# A nanobody against MepK, side chain by side chain

The target was peptidoglycan L,D-endopeptidase MepK from Escherichia coli O6:H1.

Target sequence: TLSTPRPRILTLNNLHTGESIKAEFFDGRGYIQEELAKLNHFFRDYRANKIKSIDPGLFDQLYRLQGLLGTRKPVQLISGYRSIDTNNELRARSRGVAKKSYHTKGQAMDFHIEGIALSNIRKAALSMRAGGVGYYPRSNFVHIDTGPARHW

Starting nanobody, numbered sequentially along the chain: EVQLVESGGGLVQPGGSLTLSCAASGFTFSFEHMAWYRQAPGKKRELVAGISTVGSATYMDSVKGRFTISRDNAKNSVYLQMNSLRAEDTAVYYCATALLLHGRYLRVWGQGTLVTVSS

Computed backbone of the complex, before any changes:
């Protein structure tokens, strides 16, 4: 019911590191700080080994998105936090990396979910109007962030 | 052509030691996170250790204190020092990294090197 908040659980795999996580970051009453800390580490800049606190609203967006898609499949994380140096190096190697990036603020993620069409992920993310939504079908990911609602 | 070539596997007694090596080519090694995985017969491939570009290492719980991952960016190589080996460490060990190839992010694997721990 609307009066019964539910625990929020995320299950993710990190494409680059091979790490996996299952985190109950919200227990129905509030955020669980130890679980958020696990997610911050999981979302870290794994190249530079730098951790930034991720906006918990990003995790809420992802949880809500999975609900809209009707899936409990693990989310395949491609990119979370990027230090400025890492972001700049990626820009030098790829045209799809933004100069001003919410990834550098701990407010963005790039991901896909196996078995779920990328266009459906984009459609669900757009329907939330909760932040930025980027569609990268060539590289097989959707970007979401906690910035102003916009898309590309 | 991207290549990862493992070496150093072999037969060793419990309590023994081995050093695995992985030579990398075909990509900018110094920019990439590197990892060792292993796969025992009939089991899923599992992450053993990872190392950042600056040498920061992570380990699965069962190998902490026994295994050490390291890298030499000048030689495009990553290593796994395995000490105090146990029977449950028996597996094919793979070097791995994830790269953008032909527009998609893919994990790239070496051919593997077999480690057998048996008395």
């Amino acid at each position: 019911t609307l009066s019964t908040p539910r625990p929020r659980i995320l299950t993710l795999n990190n494409l680059h590191t091979g790490e996996s996580i299952k985190a109950e970051f919200f227990d129905g009453r509030g955020y669980i700080q130890e679980e958020l800390a696990k997610l911050n580490h999981f979302f870290r800049d794994y190249r530079a080994n730098k951790i930034k606190s991720i906006d918990p609203g990003l995790f809420d967006q992802l949880y809500r998105l999975q609900g809209l898609l009707g899936t409990r499949k693990p989310v395949q994380l491609i990119s979370g936090y990027r230090s400025i140096d890492t972001n700049n190096e990626l820009r030098a190697r790829s045209r799809g990396v933004a100069k001003k990036s919410y990834h550098t603020k701990g407010q963005a993620m790039d991901f896909h979910i196996e078995g779920i069409a990328l266009s459906n992920i984009r459609k669900a993310a757009l329907s939330m109007r909760a932040g930025g939504v980027g569609y990268y079908p060539r590289s097989n990911f959707v970007h979401i962030d906690t910035g102003p609602a916009r898309h590309w | 052509e991207v290549q990862l070539v493992e070496s150093g596997g072999g037969l060793v007694q419990p309590g023994g030691s081995l050093t695995l090596s992985c030579a990398a080519s075909g990509f900018t090694f110094s920019f990439e996170h590197m990892a060792w995985y292993r796969q025992a017969p009939g089991k899923k491939r599992e992450l053993v250790a990872g190392i950042s570009t600056v040498g920061s290492a992570t380990y699965m719980d069962s190998v902490k204190g026994r295994f050490t991952i390291s890298r030499d960016n000048a030689k495009n190589s990553v290593y796994l020092q395995m000490n105090s080996l146990r029977a449950e460490d028996t597996a094919v060990y793979y070097c791995a990294t994830a790269l953008l190839l032909h527009g998609r992010y893919l994990r790239v694997w070496g051919q593997g090197t077999l480690v057998t721990v048996s008395s």

Every structure and outcome here was computed from models of the interface, and none was measured.

## The loops facing MepK's Glu19, Tyr46 and Ser139

Round 1 tried T58R+R104D, and the design ranked far lower than the start. In CDR2, Thr58 had only grazed the target. Arg58 made a salt bridge with MepK's Glu19 and a hydrogen bond to its His41, but sat near its positive Arg44. In CDR3, Asp104 hydrogen-bonded to target Asn140. Charge repulsion may have offset the new bonds, though the two mutations could not be separated.

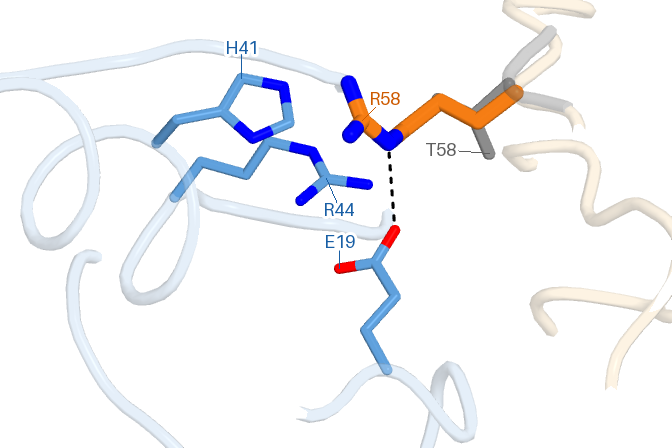
T58R beside target Glu19, His41 and Arg44, with the old side chain gray, the new one orange and the target's residues blue. In every panel, a dashed line is a polar contact in that particular model; the text counts only contacts that most of the models share.

In round 2, T28E+H33T+S56R was strongly disfavored by the calculation. In CDR1, Thr28 had hydrogen-bonded to target Arg93, and His33 had rested against target Thr17 and Tyr46. In CDR2, Ser56 had bonded to target Asn49. With all of them replaced, the nanobody could not be placed reliably, leaving no new contacts to interpret.

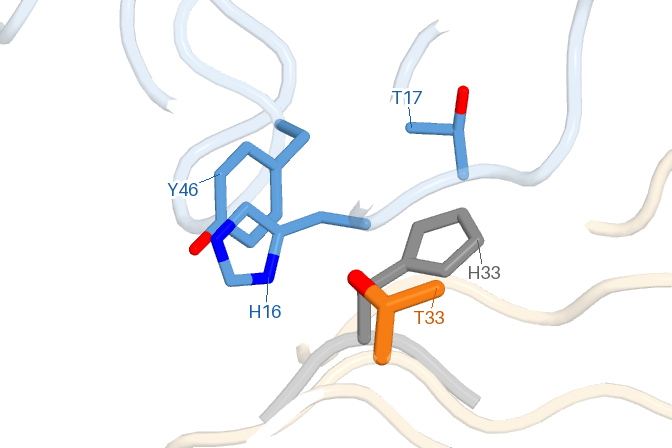
H33T near target His16, Thr17 and Tyr46.

Round 3 made L100F in CDR3, and computed binding went down. Leucine had no stable partner, whereas the phenylalanine ring lay against target Ser139. However, binder Gly103 lost its backbone hydrogen bond to that serine, and framework Leu47 left target Glu19. The ring may have cost more than it added.

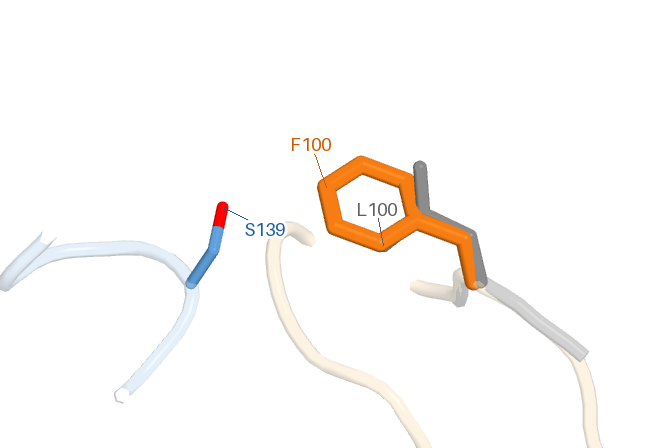
L100F beside target Ser139.

## Around MepK's Arg47 and Ser139

With S52Q in round 4, computed binding fell sharply. The small CDR2 serine had sat just at the edge of target Tyr46, Arg47 and Asn49. Glutamine gave no trustworthy arrangement of the complex, perhaps because a longer side chain had no room there.

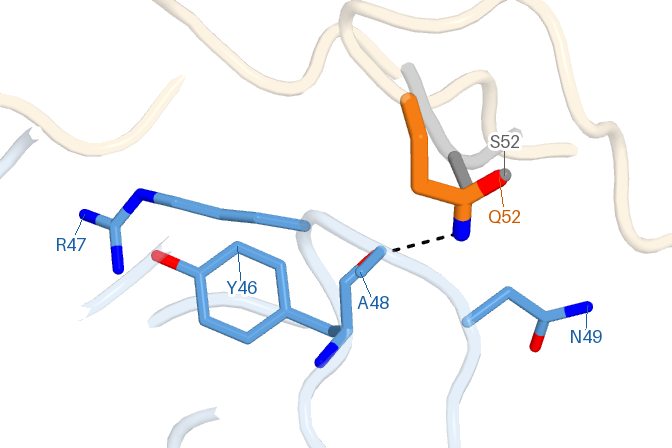
S52Q near target Tyr46, Arg47, Ala48 and Asn49.

Round 5 brought G103S in CDR3, which left the ranking about level. Serine kept glycine's backbone hydrogen bond to target Ser139, added bonding between their backbones, and leaned on target Arg138. Binder Arg104 meanwhile slipped off target Asn140, possibly cancelling the gain.

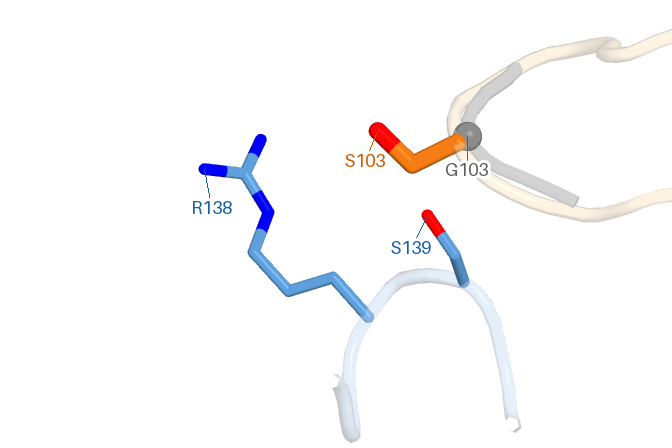
G103S beside target Arg138 and Ser139.

T53Y, in round 6, ranked far lower. Thr53 in CDR2 had held the backbone of target Arg47 through both its own backbone and its hydroxyl. Tyrosine still touched Arg47 and reached target Glu89 with a hydrogen bond, but those backbone bonds vanished, and binder Phe31 lost contact with both residues. A short side chain seemed to suit this close approach between chains.

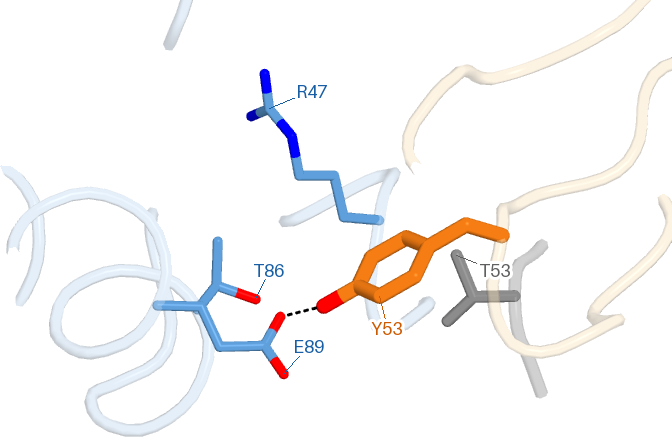
T53Y with target Arg47, Thr86 and Glu89.

Round 7 paired E32Y+T53Q, and the calculation disfavored it. Glu32 in CDR1 had formed a salt bridge with target Arg47, while Tyr32 found no lasting partner. Gln53 only brushed target Tyr46 and Arg47, without threonine's hydrogen bonds. This suggested that polarity alone was not enough at position 53, although either mutation could have caused the drop.

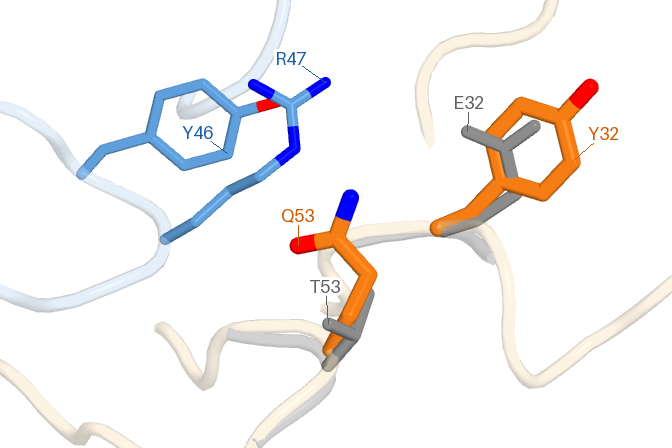
E32Y+T53Q near target Tyr46 and Arg47, with the old binder laid onto the new pose.

In round 8, V54I+T58Y lowered computed binding. Both CDR2 positions went from glancing to closer contact: Ile54 met target Ala48, and Tyr58 lay against target Thr17 and Glu19, hydrogen-bonding to the former's backbone. Yet binder Phe31 again lost target Arg47 and Glu89, so the extra bulk may have shifted CDR1. The start remained the best design so far.

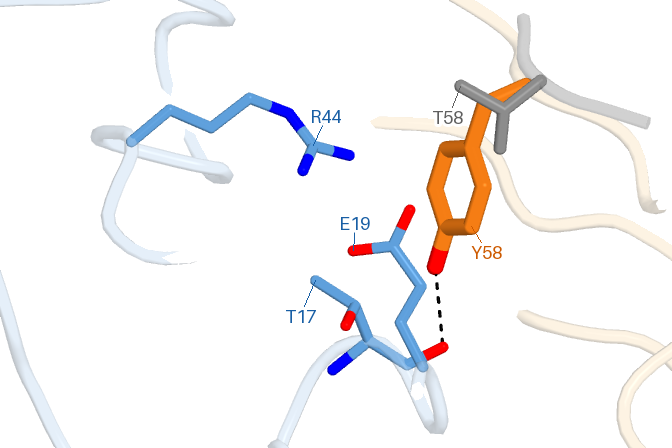
T58Y beside target Thr17, Glu19 and Arg44.

## MepK's Thr17 and Tyr46 patch and the CDR3 edge

Round 9 tried H33Y+S52A, which ranked slightly higher and became the best design so far. Tyr33 covered target Thr17 and Tyr46, as histidine had, and Ala52 stayed as marginal a contact as serine. Binder Val54 settled against target Ala48. The larger aromatic ring may have fitted its patch better, but neither mutation was tested alone.

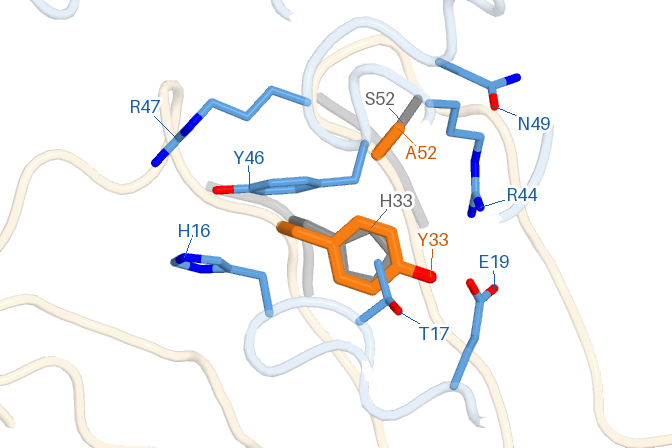
H33Y+S52A among target residues including Thr17, Tyr46, Arg47 and Asn49.

Round 10 repeated L100F on this new background, and computed binding was essentially unchanged. Both leucine and phenylalanine merely skimmed target Ser139. Binder Arg104 gained contact with that serine while Val54 lost target Ala48, and the mutation was not kept.

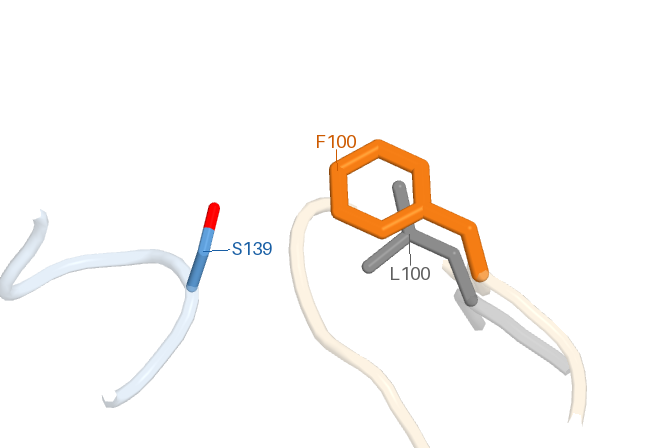
L100F near target Ser139.

In round 11, A52S+A57G+L100F was slightly favored by the calculation. The restored Ser52 pressed against target Arg47 and Phe100 against target Ser139, both closer contacts than before, although binder Glu32 lost its salt bridge. Position 57 had no steady partner either way, but glycine might have let CDR2 relax. No single mutation could take the credit, and the best design so far now carried H33Y+A57G+L100F.

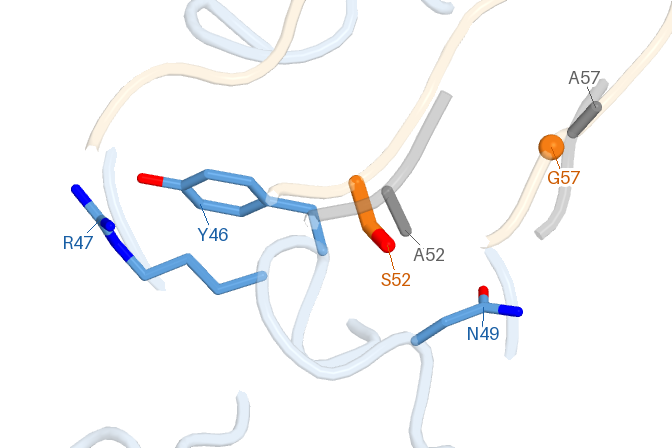
A52S+A57G with target Tyr46, Arg47 and Asn49.

## The backbone of MepK's Leu15

Round 12 introduced V54T+T58N+R107L, and the design ranked lower. Arg107 in CDR3 had hydrogen-bonded to the backbone of target Leu15, which a leucine side chain cannot do. Thr54 loosened valine's nonpolar contact with target Ala48, and Asn58 remained peripheral. Either loss could have contributed.

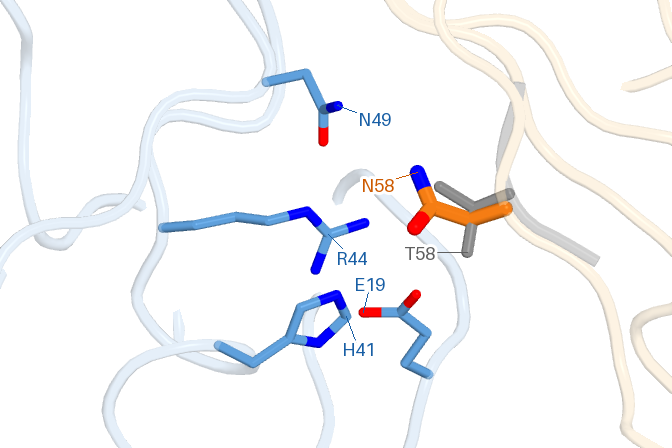
T58N near target Glu19, His41, Arg44 and Asn49.

Y33H+R107E, in round 13, sent computed binding far down. The mutations shrank the ring facing target Thr17 and Tyr46 and reversed the charge of the residue bonded to target Leu15. No dependable model of the complex emerged. Since His33 had been tolerated in the starting design, the charge reversal was the likelier cause, though it was not isolated.

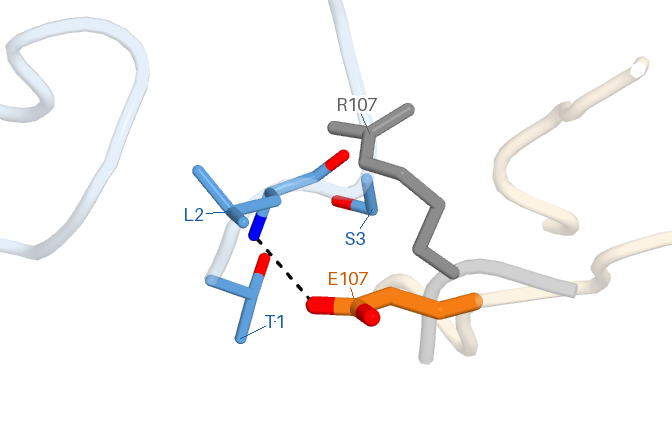
R107E with target Thr1, Leu2 and Ser3, the old binder laid onto the new pose.

Round 14 tested F100Q+R107V, which ranked about the same and was not carried forward. Gln100 replaced the ring's packing against target Ser139 with a hydrogen bond, while Val107 gave up the bond to target Leu15. In CDR1, Thr28 regained target Arg93 and Glu32 regained target Arg47, which may have compensated.

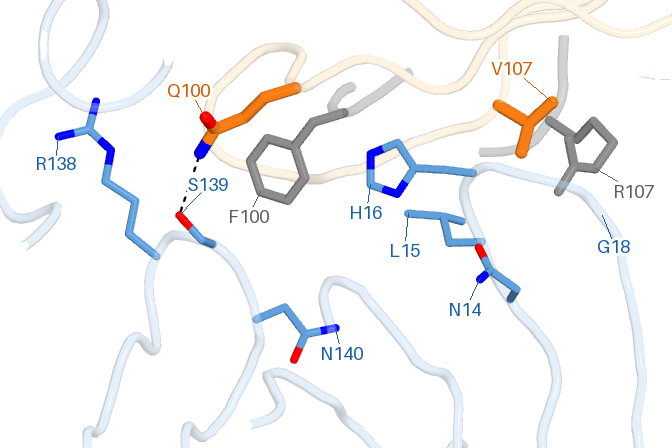
F100Q+R107V with target residues including Leu15, His16, Arg138 and Ser139.

R107H alone, in round 15, was disfavored. Like arginine, histidine hydrogen-bonded to the backbone of target Leu15. At target Arg47, binder Phe31 lost its packing and Glu32 recovered its salt bridge. These exchanges did not clearly explain the decline.

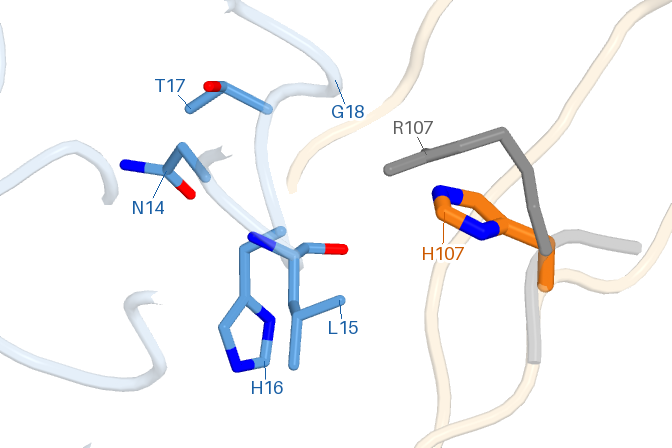
R107H beside the target stretch from Asn14 to Gly18.

## CDR1, CDR2 and MepK's charged residues

Round 16 made T58W, and computed binding dropped. Despite its size, tryptophan made only faint contact around target Glu19 and Arg44, much as threonine had. Binder Arg104 gained a salt bridge with target Glu114, so the contacts offered no evident reason for the result.

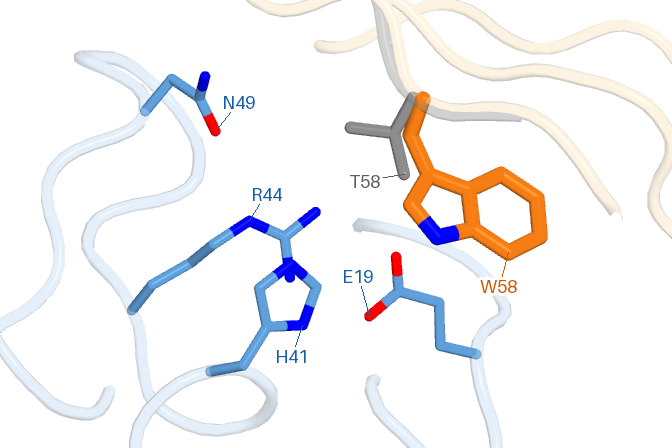
T58W near target Glu19, His41, Arg44 and Asn49.

In round 17, E32Q+Y33R+T58D ranked lower. Arg33 kept tyrosine's contacts with target Thr17 and Tyr46 but brought a positive charge near target Arg44. Asp58 hydrogen-bonded to target Asn49 but put a negative charge near target Glu19. Gln32, like the glutamate, had no stable partner. Repulsion at either like-charge pair was a plausible cause.

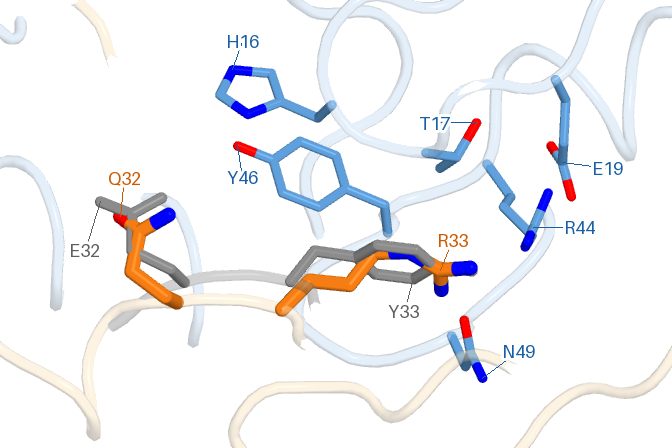
E32Q+Y33R with target residues including Thr17, Glu19, Arg44 and Tyr46.

Round 18 tried E32Q by itself, and computed binding went up, making this the best design so far. Neither side chain touched the target steadily, and binder Phe31 lost its contact with target Arg47, so the contacts did not account for the gain. Removing a charge that no longer had a partner may have helped. The result also pointed to Y33R, T58D or both as the burden in round 17.

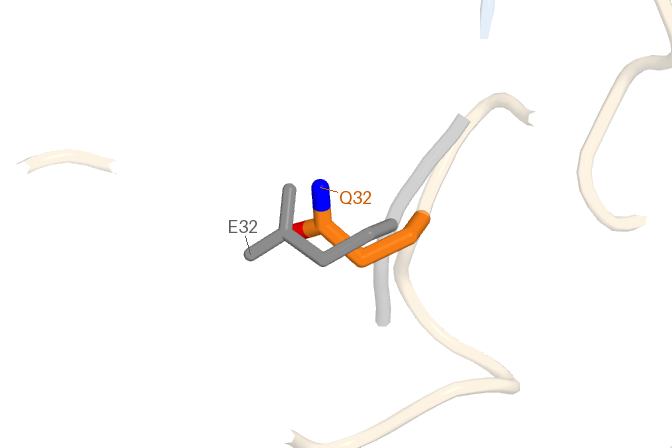
E32Q, with no target residue close enough to be drawn.

## The interface as a whole

The best design overall carried E32Q+H33Y+A57G+L100F. It ranked far higher than the start, and its interface was predicted with confidence.

Final sequence: EVQLVESGGGLVQPGGSLTLSCAASGFTFSFQYMAWYRQAPGKKRELVAGISTVGSGTYMDSVKGRFTISRDNAKNSVYLQMNSLRAEDTAVYYCATALFLHGRYLRVWGQGTLVTVSS

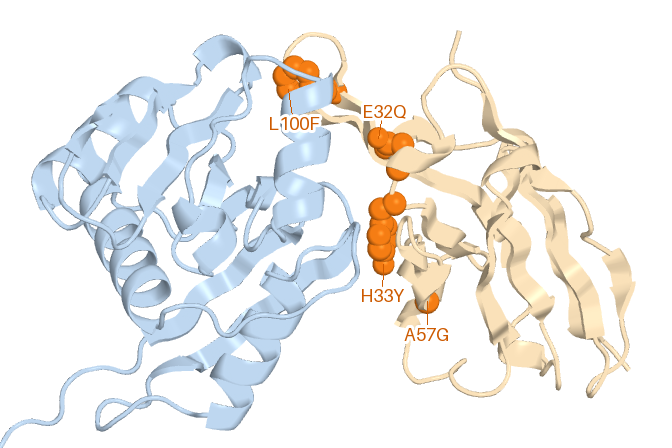
The final complex, with the target pale blue, the binder pale orange and the side chains that differ from the start as orange spheres.

The predictions favored a binder with small side chains along MepK's loop from Tyr46 to Asn49. Binder Thr53 bonded to the backbone of target Arg47, Val54 met target Ala48, and Ser56 met target Asn49. Position 52 accepted serine or alanine, and every design with a larger residue at 52 or 53 ranked lower.

Around this loop, the favored design relied on aromatic rings: Phe31 against target Glu89 and Arg93, Tyr33 against target Thr17 and Tyr46, and Tyr105 against target Leu15, His16 and Ile78. Phe31 and Tyr105 were never varied, nor was framework Leu47 beside target Glu19. Binder Phe100 lay on target Ser139, but its value depended on the accompanying mutations. Binder Arg107 held the backbone of target Leu15, and no design that replaced it ranked higher.

The calculation preferred neutral glutamine at binder position 32 once the salt bridge there was gone, and it disfavored every design that replaced Thr58. What the predictions argued against was bulk beside the target's Arg47 backbone, like charges near its Glu19 or Arg44, and new contacts that came at the expense of established ones.